# Fitting a nanobody to a BrnT family toxin

Our chemical problem was a surface of mixed character. On this BrnT family toxin from Nostocales, hydrophobic side chains from strands and a helix lie close to acidic and basic ones. A binder has to cover the former without leaving the latter buried and unpaired.

The target: MLESVNGFDWDKGNSAKCWNRVSKEEIEYLFQQSGVLIAPDIKHSQDEDRYLAIGISSQQKYIFVAFTLRNKQDEILIRPISARYMRDTEVQKYGQNFPKT

The starting nanobody: QVQLVESGGGLVQAGGSLRLSCAASGSISNAFFLGWYRQAPGKERELVAAIILDDYINYADSVKGRFTISRDNAKNTVYLQMNSLKPEDTAVYYCNFARPVRGRGGVTSEEYWGKGTPVTVSS

Co-folded model of the target and the binder:
């Protein structure tokens, strides 16, 4: 799925919501890691499948990113919808499975 | 290896309720995804309820307010409480969970599916 992706779809509608919590660099780094976990999520619109990504950011923090895939000009782009750091309880349960440097 | 077994399906009249159970043969406490899917004849399988991580719970619009997903980690069981059932809820219901596993190439997800439990809602 992620191997066919050509980049990220950022605009005014999603960037402020995401970057206030987790930087652009951290979000983009997550999707480049071989250890990223992807889960399906419930669609909130009929036109877009929605997913959740879980893993480690460029700051070595555990993050959770909701996203959809957008097809623009024959390129498939990741469109992040929201992002946050994992809570302590989530880190306790899942952090042991993600490599740290 | 974890085995999932659904139960609680059957025939029910419209307006009725059913509670589906999905019993796992092993621990589900480290699942990052727990979900209930359904598939009506001739339709694609659809996700209707999900628990992601500990507290991110979502429902398909068609079931929101009527269905409730829950988990009991001590019993290794996931539940779907289905209220105010309608004929369009008729389907085979499948539970699914995914957990992270560390392998030789890094972290991947390990996914498990039940065999399904049929639900028929009559008018």

Residues are numbered sequentially along each chain, not by an antibody scheme. Every structure and outcome here was computed, with predicted complexes judged at their interface, and nothing was measured.

## L53I and Y59A

With L53I and Y59A in CDR2, the binder was predicted to grip the target far less tightly. Its Leu53 had nestled among target Ile54, Phe64, Glu90 and Tyr94, while its Tyr59 only grazed target Ile42. The mutant could not be placed reliably, so we had no new contacts to inspect. We kept the starting design.

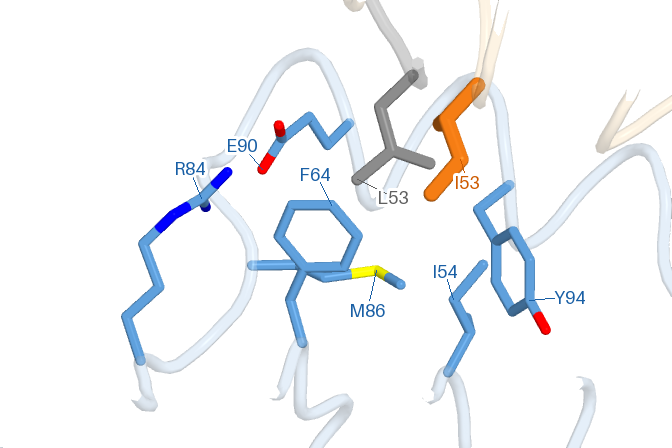
L53I beside target Ile54, Phe64, Glu90 and Tyr94, with the old side chain gray, the new one orange and the target blue. The close-ups each come from a single predicted structure, whose polar contacts are dashed; only those that persist from model to model count as bonds in the text.

## Y59K and P100S

The predicted effect of Y59K with P100S was strongly unfavorable. In CDR3, Pro100 had rested against target Leu37 and Asn97, and Tyr59 was peripheral. Serine may have cost both nonpolar surface and loop rigidity, but without a dependable model we could not separate that from the lysine's effect.

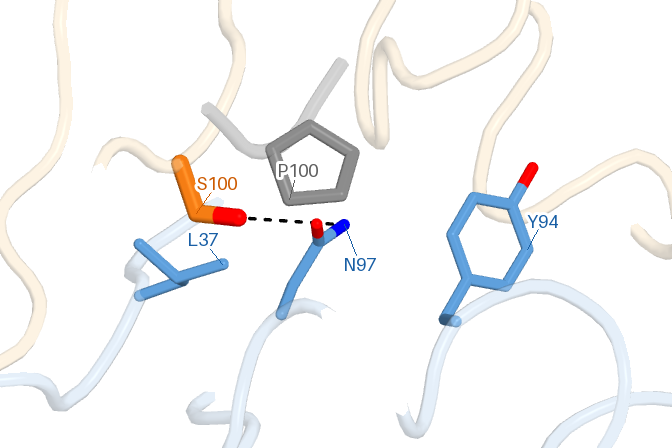
P100S with target Leu37, Tyr94 and Asn97.

## F32W and D54Y

The F32W, D54Y mutant was expected to bind far less avidly than the best design so far. Phe32 in CDR1 had covered target Leu37, Ala39, Ile54 and Tyr94, and Asp54 in CDR2 had formed a salt bridge with target Lys93. No trustworthy complex emerged. Tryptophan may have crowded the hydrophobic patch, and tyrosine could not supply the lost charge.

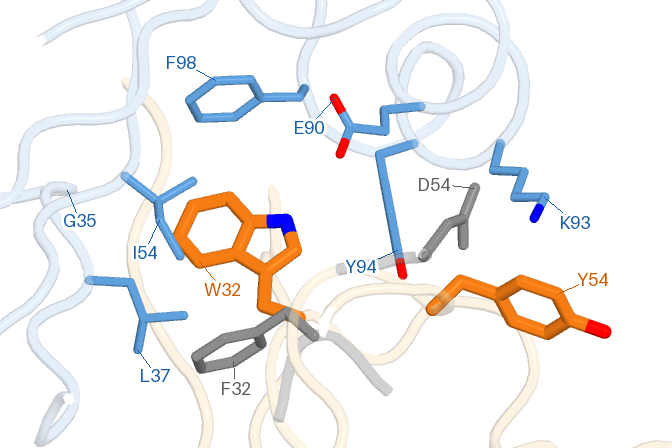
F32W and D54Y near target Leu37, Ile54, Lys93 and Tyr94.

## Y59R and A98L

Y59R with A98L likely favored complex formation. In CDR3, Ala98 had made no steady contact, whereas leucine just reached target Ile38, Ala39 and Pro40. Arg59, like the tyrosine, only brushed target Ile42, and the binder's Pro100 picked up target Phe98. Extra nonpolar surface beside the strand was a plausible explanation, though the new contacts were light. We carried both changes forward.

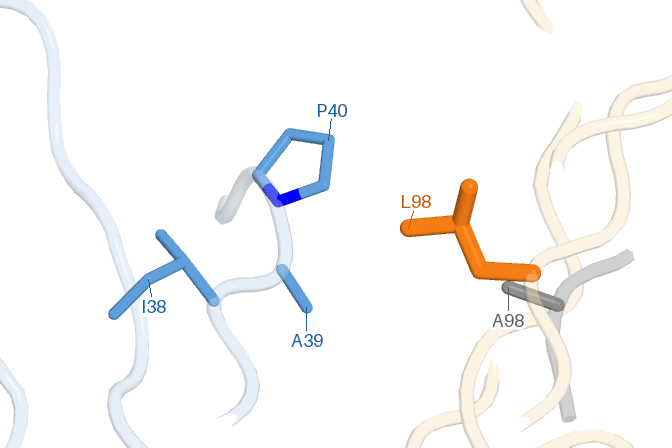
A98L beside target Ile38, Ala39 and Pro40.

## Y56R and R59K

On taking Y56R and R59K, the binder was modelled as holding the target more loosely. Tyr56 in CDR2 had touched and hydrogen-bonded to target Asp41. Arginine might have paired with that acid, but instead lay against target Leu52 and Phe64, a poor setting for a charge. Lys59 stayed marginal. We kept neither change.

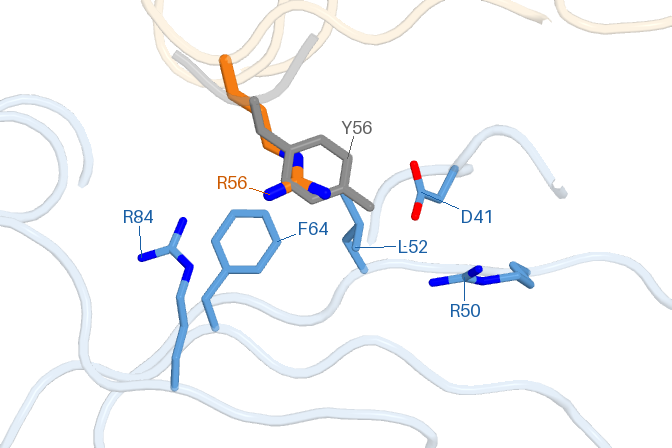
Y56R among target Asp41, Leu52, Phe64 and Arg84.

## D55S and Y56E

The D55S, Y56E form was predicted to grip the target more tightly. Both sit in CDR2. Asp55 had by now only skimmed target Glu90, a like charge, while serine hydrogen-bonded to both Glu90 and Arg87. Glu56 gave up tyrosine's bond to target Asp41 and formed salt bridges with target Arg84 and Arg87, despite Glu90 nearby.

In effect, the loop's negative charge had moved to where it could apparently be better paired. The binder's Ile52 also gained contact with target Phe64, although Asn58 and Pro100 each lost some packing. This became the best design so far.

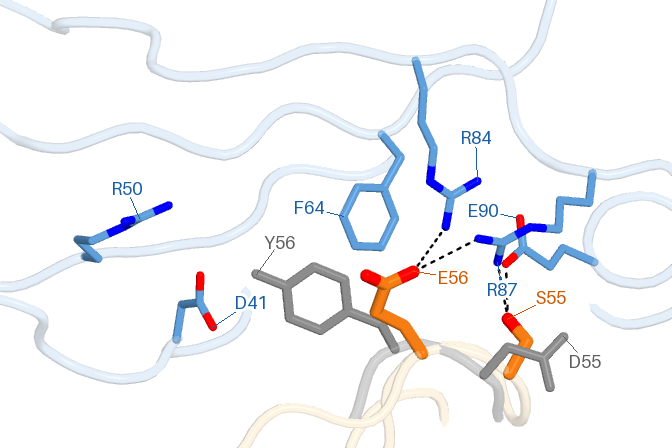
Y56E and D55S with target Arg84, Arg87 and Glu90.

## N30K and L53G

For N30K with L53G, the computed effect on binding was strongly unfavorable. Asn30 in CDR1 had scarcely met target Tyr94, but Leu53 now contacted target Met86 as well as its original neighbors. The mutant had no reliable placement. Glycine would leave that hydrophobic site empty, although a lysine near target Lys93 might also have hurt.

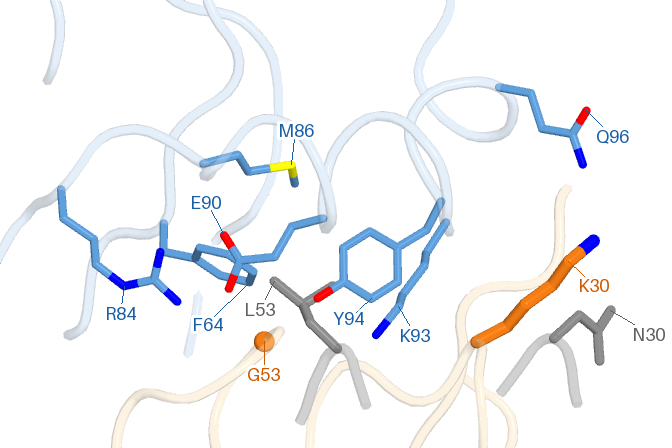
L53G and N30K near target Phe64, Met86, Lys93 and Tyr94.

## L53F and R59M

The L53F, R59M mutant was expected to bind much less avidly than the best design so far. Again the complex was too uncertain to read. Arg59 had offered little direct contact, so suspicion fell on phenylalanine, whose rigid ring may not fit where leucine lay between target Ile54, Phe64 and Tyr94.

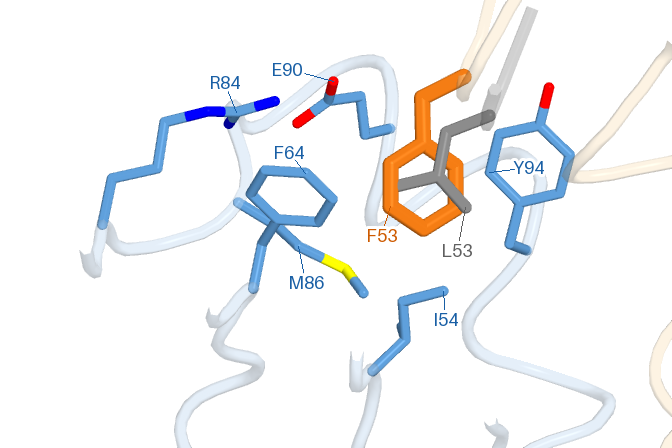
L53F with target Ile54, Phe64, Met86 and Tyr94.

## L53I and R59Y

L53I with R59Y likely left complex formation about unchanged. Ile53 kept leucine's partners except target Met86, and Tyr59 grazed target Ile42 as arginine had. Elsewhere, the binder's Asp54 gained a hydrogen bond to target Tyr94 and Asn58 regained Ile42, while Phe32, Ile52 and Ser55 lost some packing. So isoleucine could be tolerated in this setting, and Arg59 was not essential. With no gain, we retained Leu53 and Arg59.

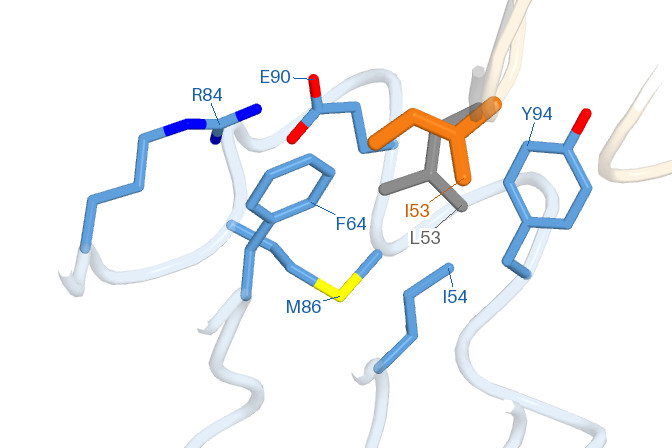
L53I with target Ile54, Phe64, Met86 and Tyr94.

## L53I and L98P

Once L53I was combined with L98P, the binder was predicted to bind far more loosely. Leu98 had leaned on target Ala39, and the mutant yielded no credible complex. Since Ile53 had just been tolerated, proline was the likelier cause, perhaps by distorting the backbone at the base of CDR3.

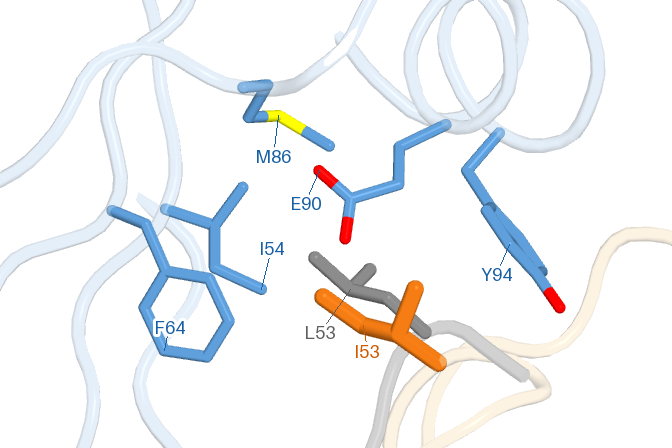
L53I near target Ile54, Phe64, Glu90 and Tyr94.

## E56W and V107L

The E56W, V107L form had a much weaker predicted grip. Trp56 touched target Phe64 but surrendered the salt bridges to Arg84 and Arg87. In CDR3, Leu107 kept valine's contacts with target Gly35, Leu37 and Phe98 and added Pro99. The binder's Ser29 also lost a backbone hydrogen bond to target Lys93, and Ile52 and Leu53 lost some packing. The added hydrophobic bulk apparently could not repay these losses.

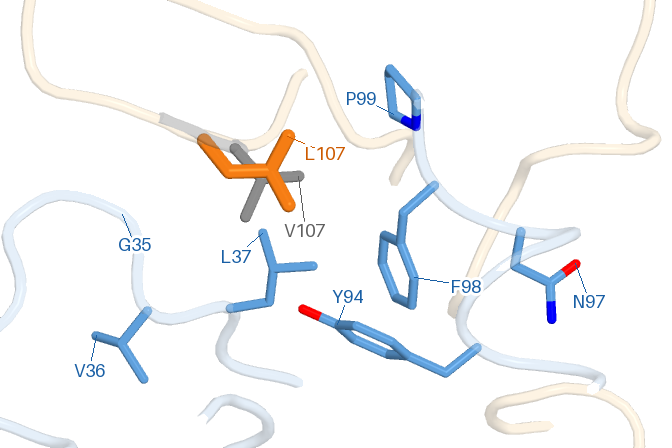
V107L with target Gly35, Leu37, Phe98 and Pro99.

## I52V and G103V

The predicted effect of I52V with G103V was favorable. In CDR2, Val52 kept isoleucine's contacts with target Leu52 and Phe64. Position 103 in CDR3 made no steady contact as either residue, and the binder's Phe32 lost target Ala39. The contacts did not explain the gain, though an easier fit or a stiffer loop was conceivable. Both changes joined the best design so far.

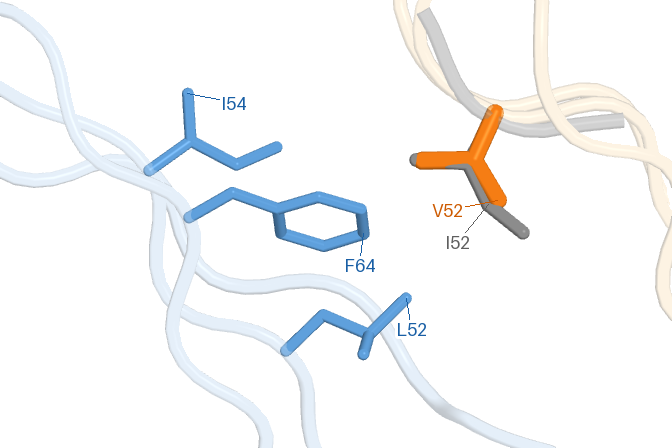
I52V beside target Leu52, Ile54 and Phe64.

## L53I and R102I

The L53I, R102I mutant was expected to bind far less avidly than the best design so far. Arg102 in CDR3 had lain against target Asn97, and no secure placement was found for the mutant. Isoleucine may suit that polar edge poorly, but the simultaneous loss of Leu53 left the cause open.

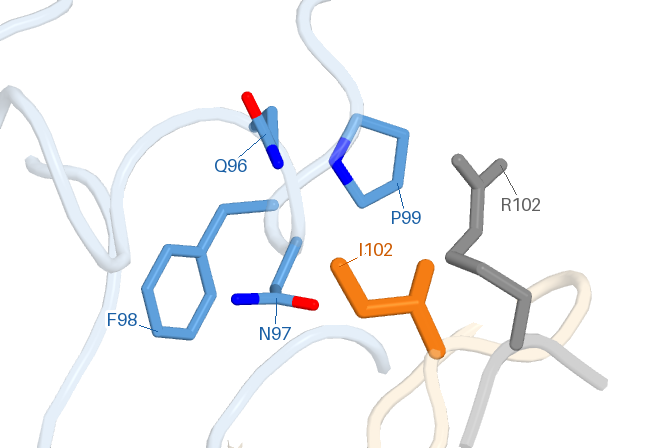
R102I, with the variant laid onto the earlier design's pose, near target Gln96, Asn97, Phe98 and Pro99.

## V52L and T108W

V52L with T108W likely disfavored complex formation, and strongly. Leu52 on the binder met the same target residues as valine, and Trp108 in CDR3 only skimmed target Leu37, as threonine had. The binder's Asp54 gained packing against target Lys93, but Ser55 lost its hydrogen bond and packing with target Glu90. Extra bulk may have nudged CDR2, though the contacts hardly explained so large a drop.

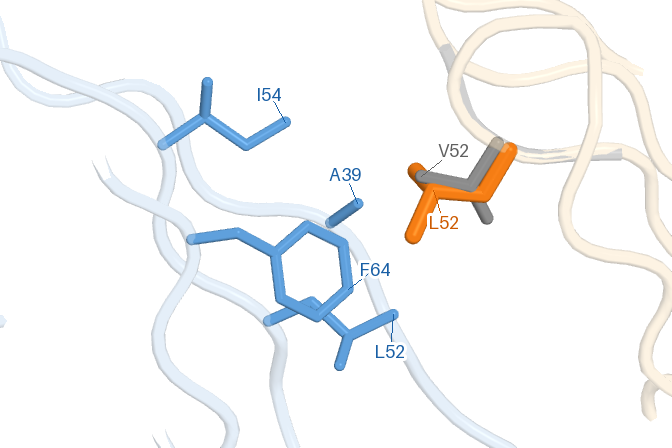
V52L beside target Ala39, Leu52, Ile54 and Phe64.

## L53Q and L98F

With L53Q and L98F installed, the binder was predicted to hold the target far more loosely. There was no dependable complex to examine. Glutamine would put a polar amide into leucine's largely hydrophobic site, and phenylalanine might be too large against target Ala39. Either could have been responsible.

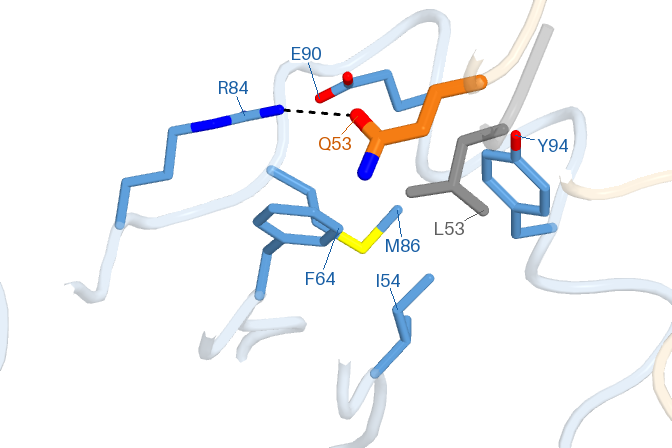
L53Q among target Ile54, Phe64, Met86 and Tyr94.

## E56N and L98I

The E56N, L98I form was modelled as gripping less tightly. Asn56 hydrogen-bonded to target Arg84, Arg87 and Glu90, avoiding the like-charge contact but giving up the salt bridges. Ile98 only brushed target Ala39 and Pro40. The binder's Phe32 gained packing, while Ser55 and Gly105 lost hydrogen bonds to target Glu90 and Ser34. Neutral hydrogen bonds seemed an incomplete substitute for charge pairing, though the isoleucine may have shared the cost. We kept neither change.

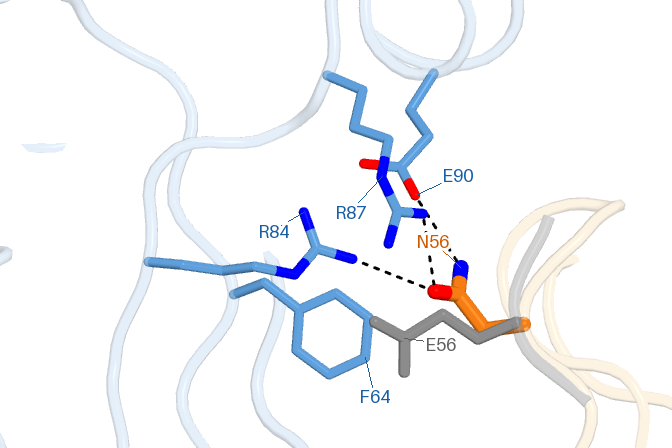
E56N with target Phe64, Arg84, Arg87 and Glu90.

## The resulting design

The best design overall carried I52V, D55S, Y56E, Y59R, A98L and G103V. Its predicted binding was far better than the start's, with a confidently modelled interface.

Its sequence: QVQLVESGGGLVQAGGSLRLSCAASGSISNAFFLGWYRQAPGKERELVAAIVLDSEINRADSVKGRFTISRDNAKNTVYLQMNSLKPEDTAVYYCNFLRPVRVRGGVTSEEYWGKGTPVTVSS

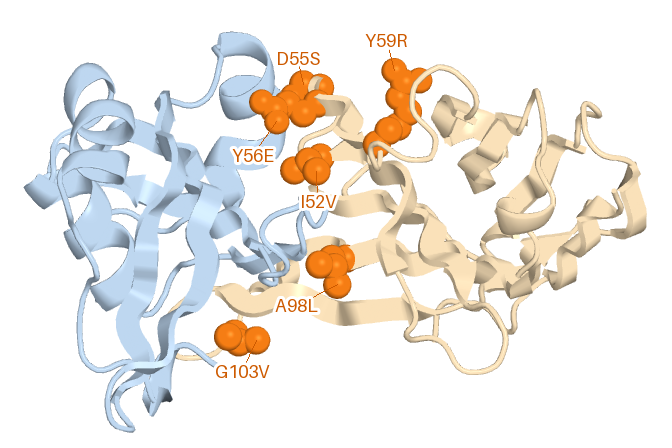
The final complex, with the target pale blue, the binder pale orange and the side chains that differ from the start as orange spheres.

## What this target wants from a binder

The predictions favor closely fitted hydrophobic side chains over the target's strands and helix. The binder's Leu53 meets target Ile54, Phe64, Met86 and Tyr94, with Phe32 alongside and a compact Val52 against target Leu52 and Phe64. Phe33, Leu98 and framework Leu47 cover the stretch from target Ala39 to Ile42, while Pro100 and Val107 cover target Leu37.

At the charged border, they favor an acid at binder position 56 for target Arg84 and Arg87, a small neutral hydrogen-bond donor at 55 for target Glu90, and an acid at 54 for target Lys93. Position 59 contributes little direct contact.

They argue against glycine, aromatic or polar residues at 53, extra bulk at 32 or 52, proline at 98, and loss of the negative charge at 56. Because every change was made with a partner, these single-position preferences remain inferences.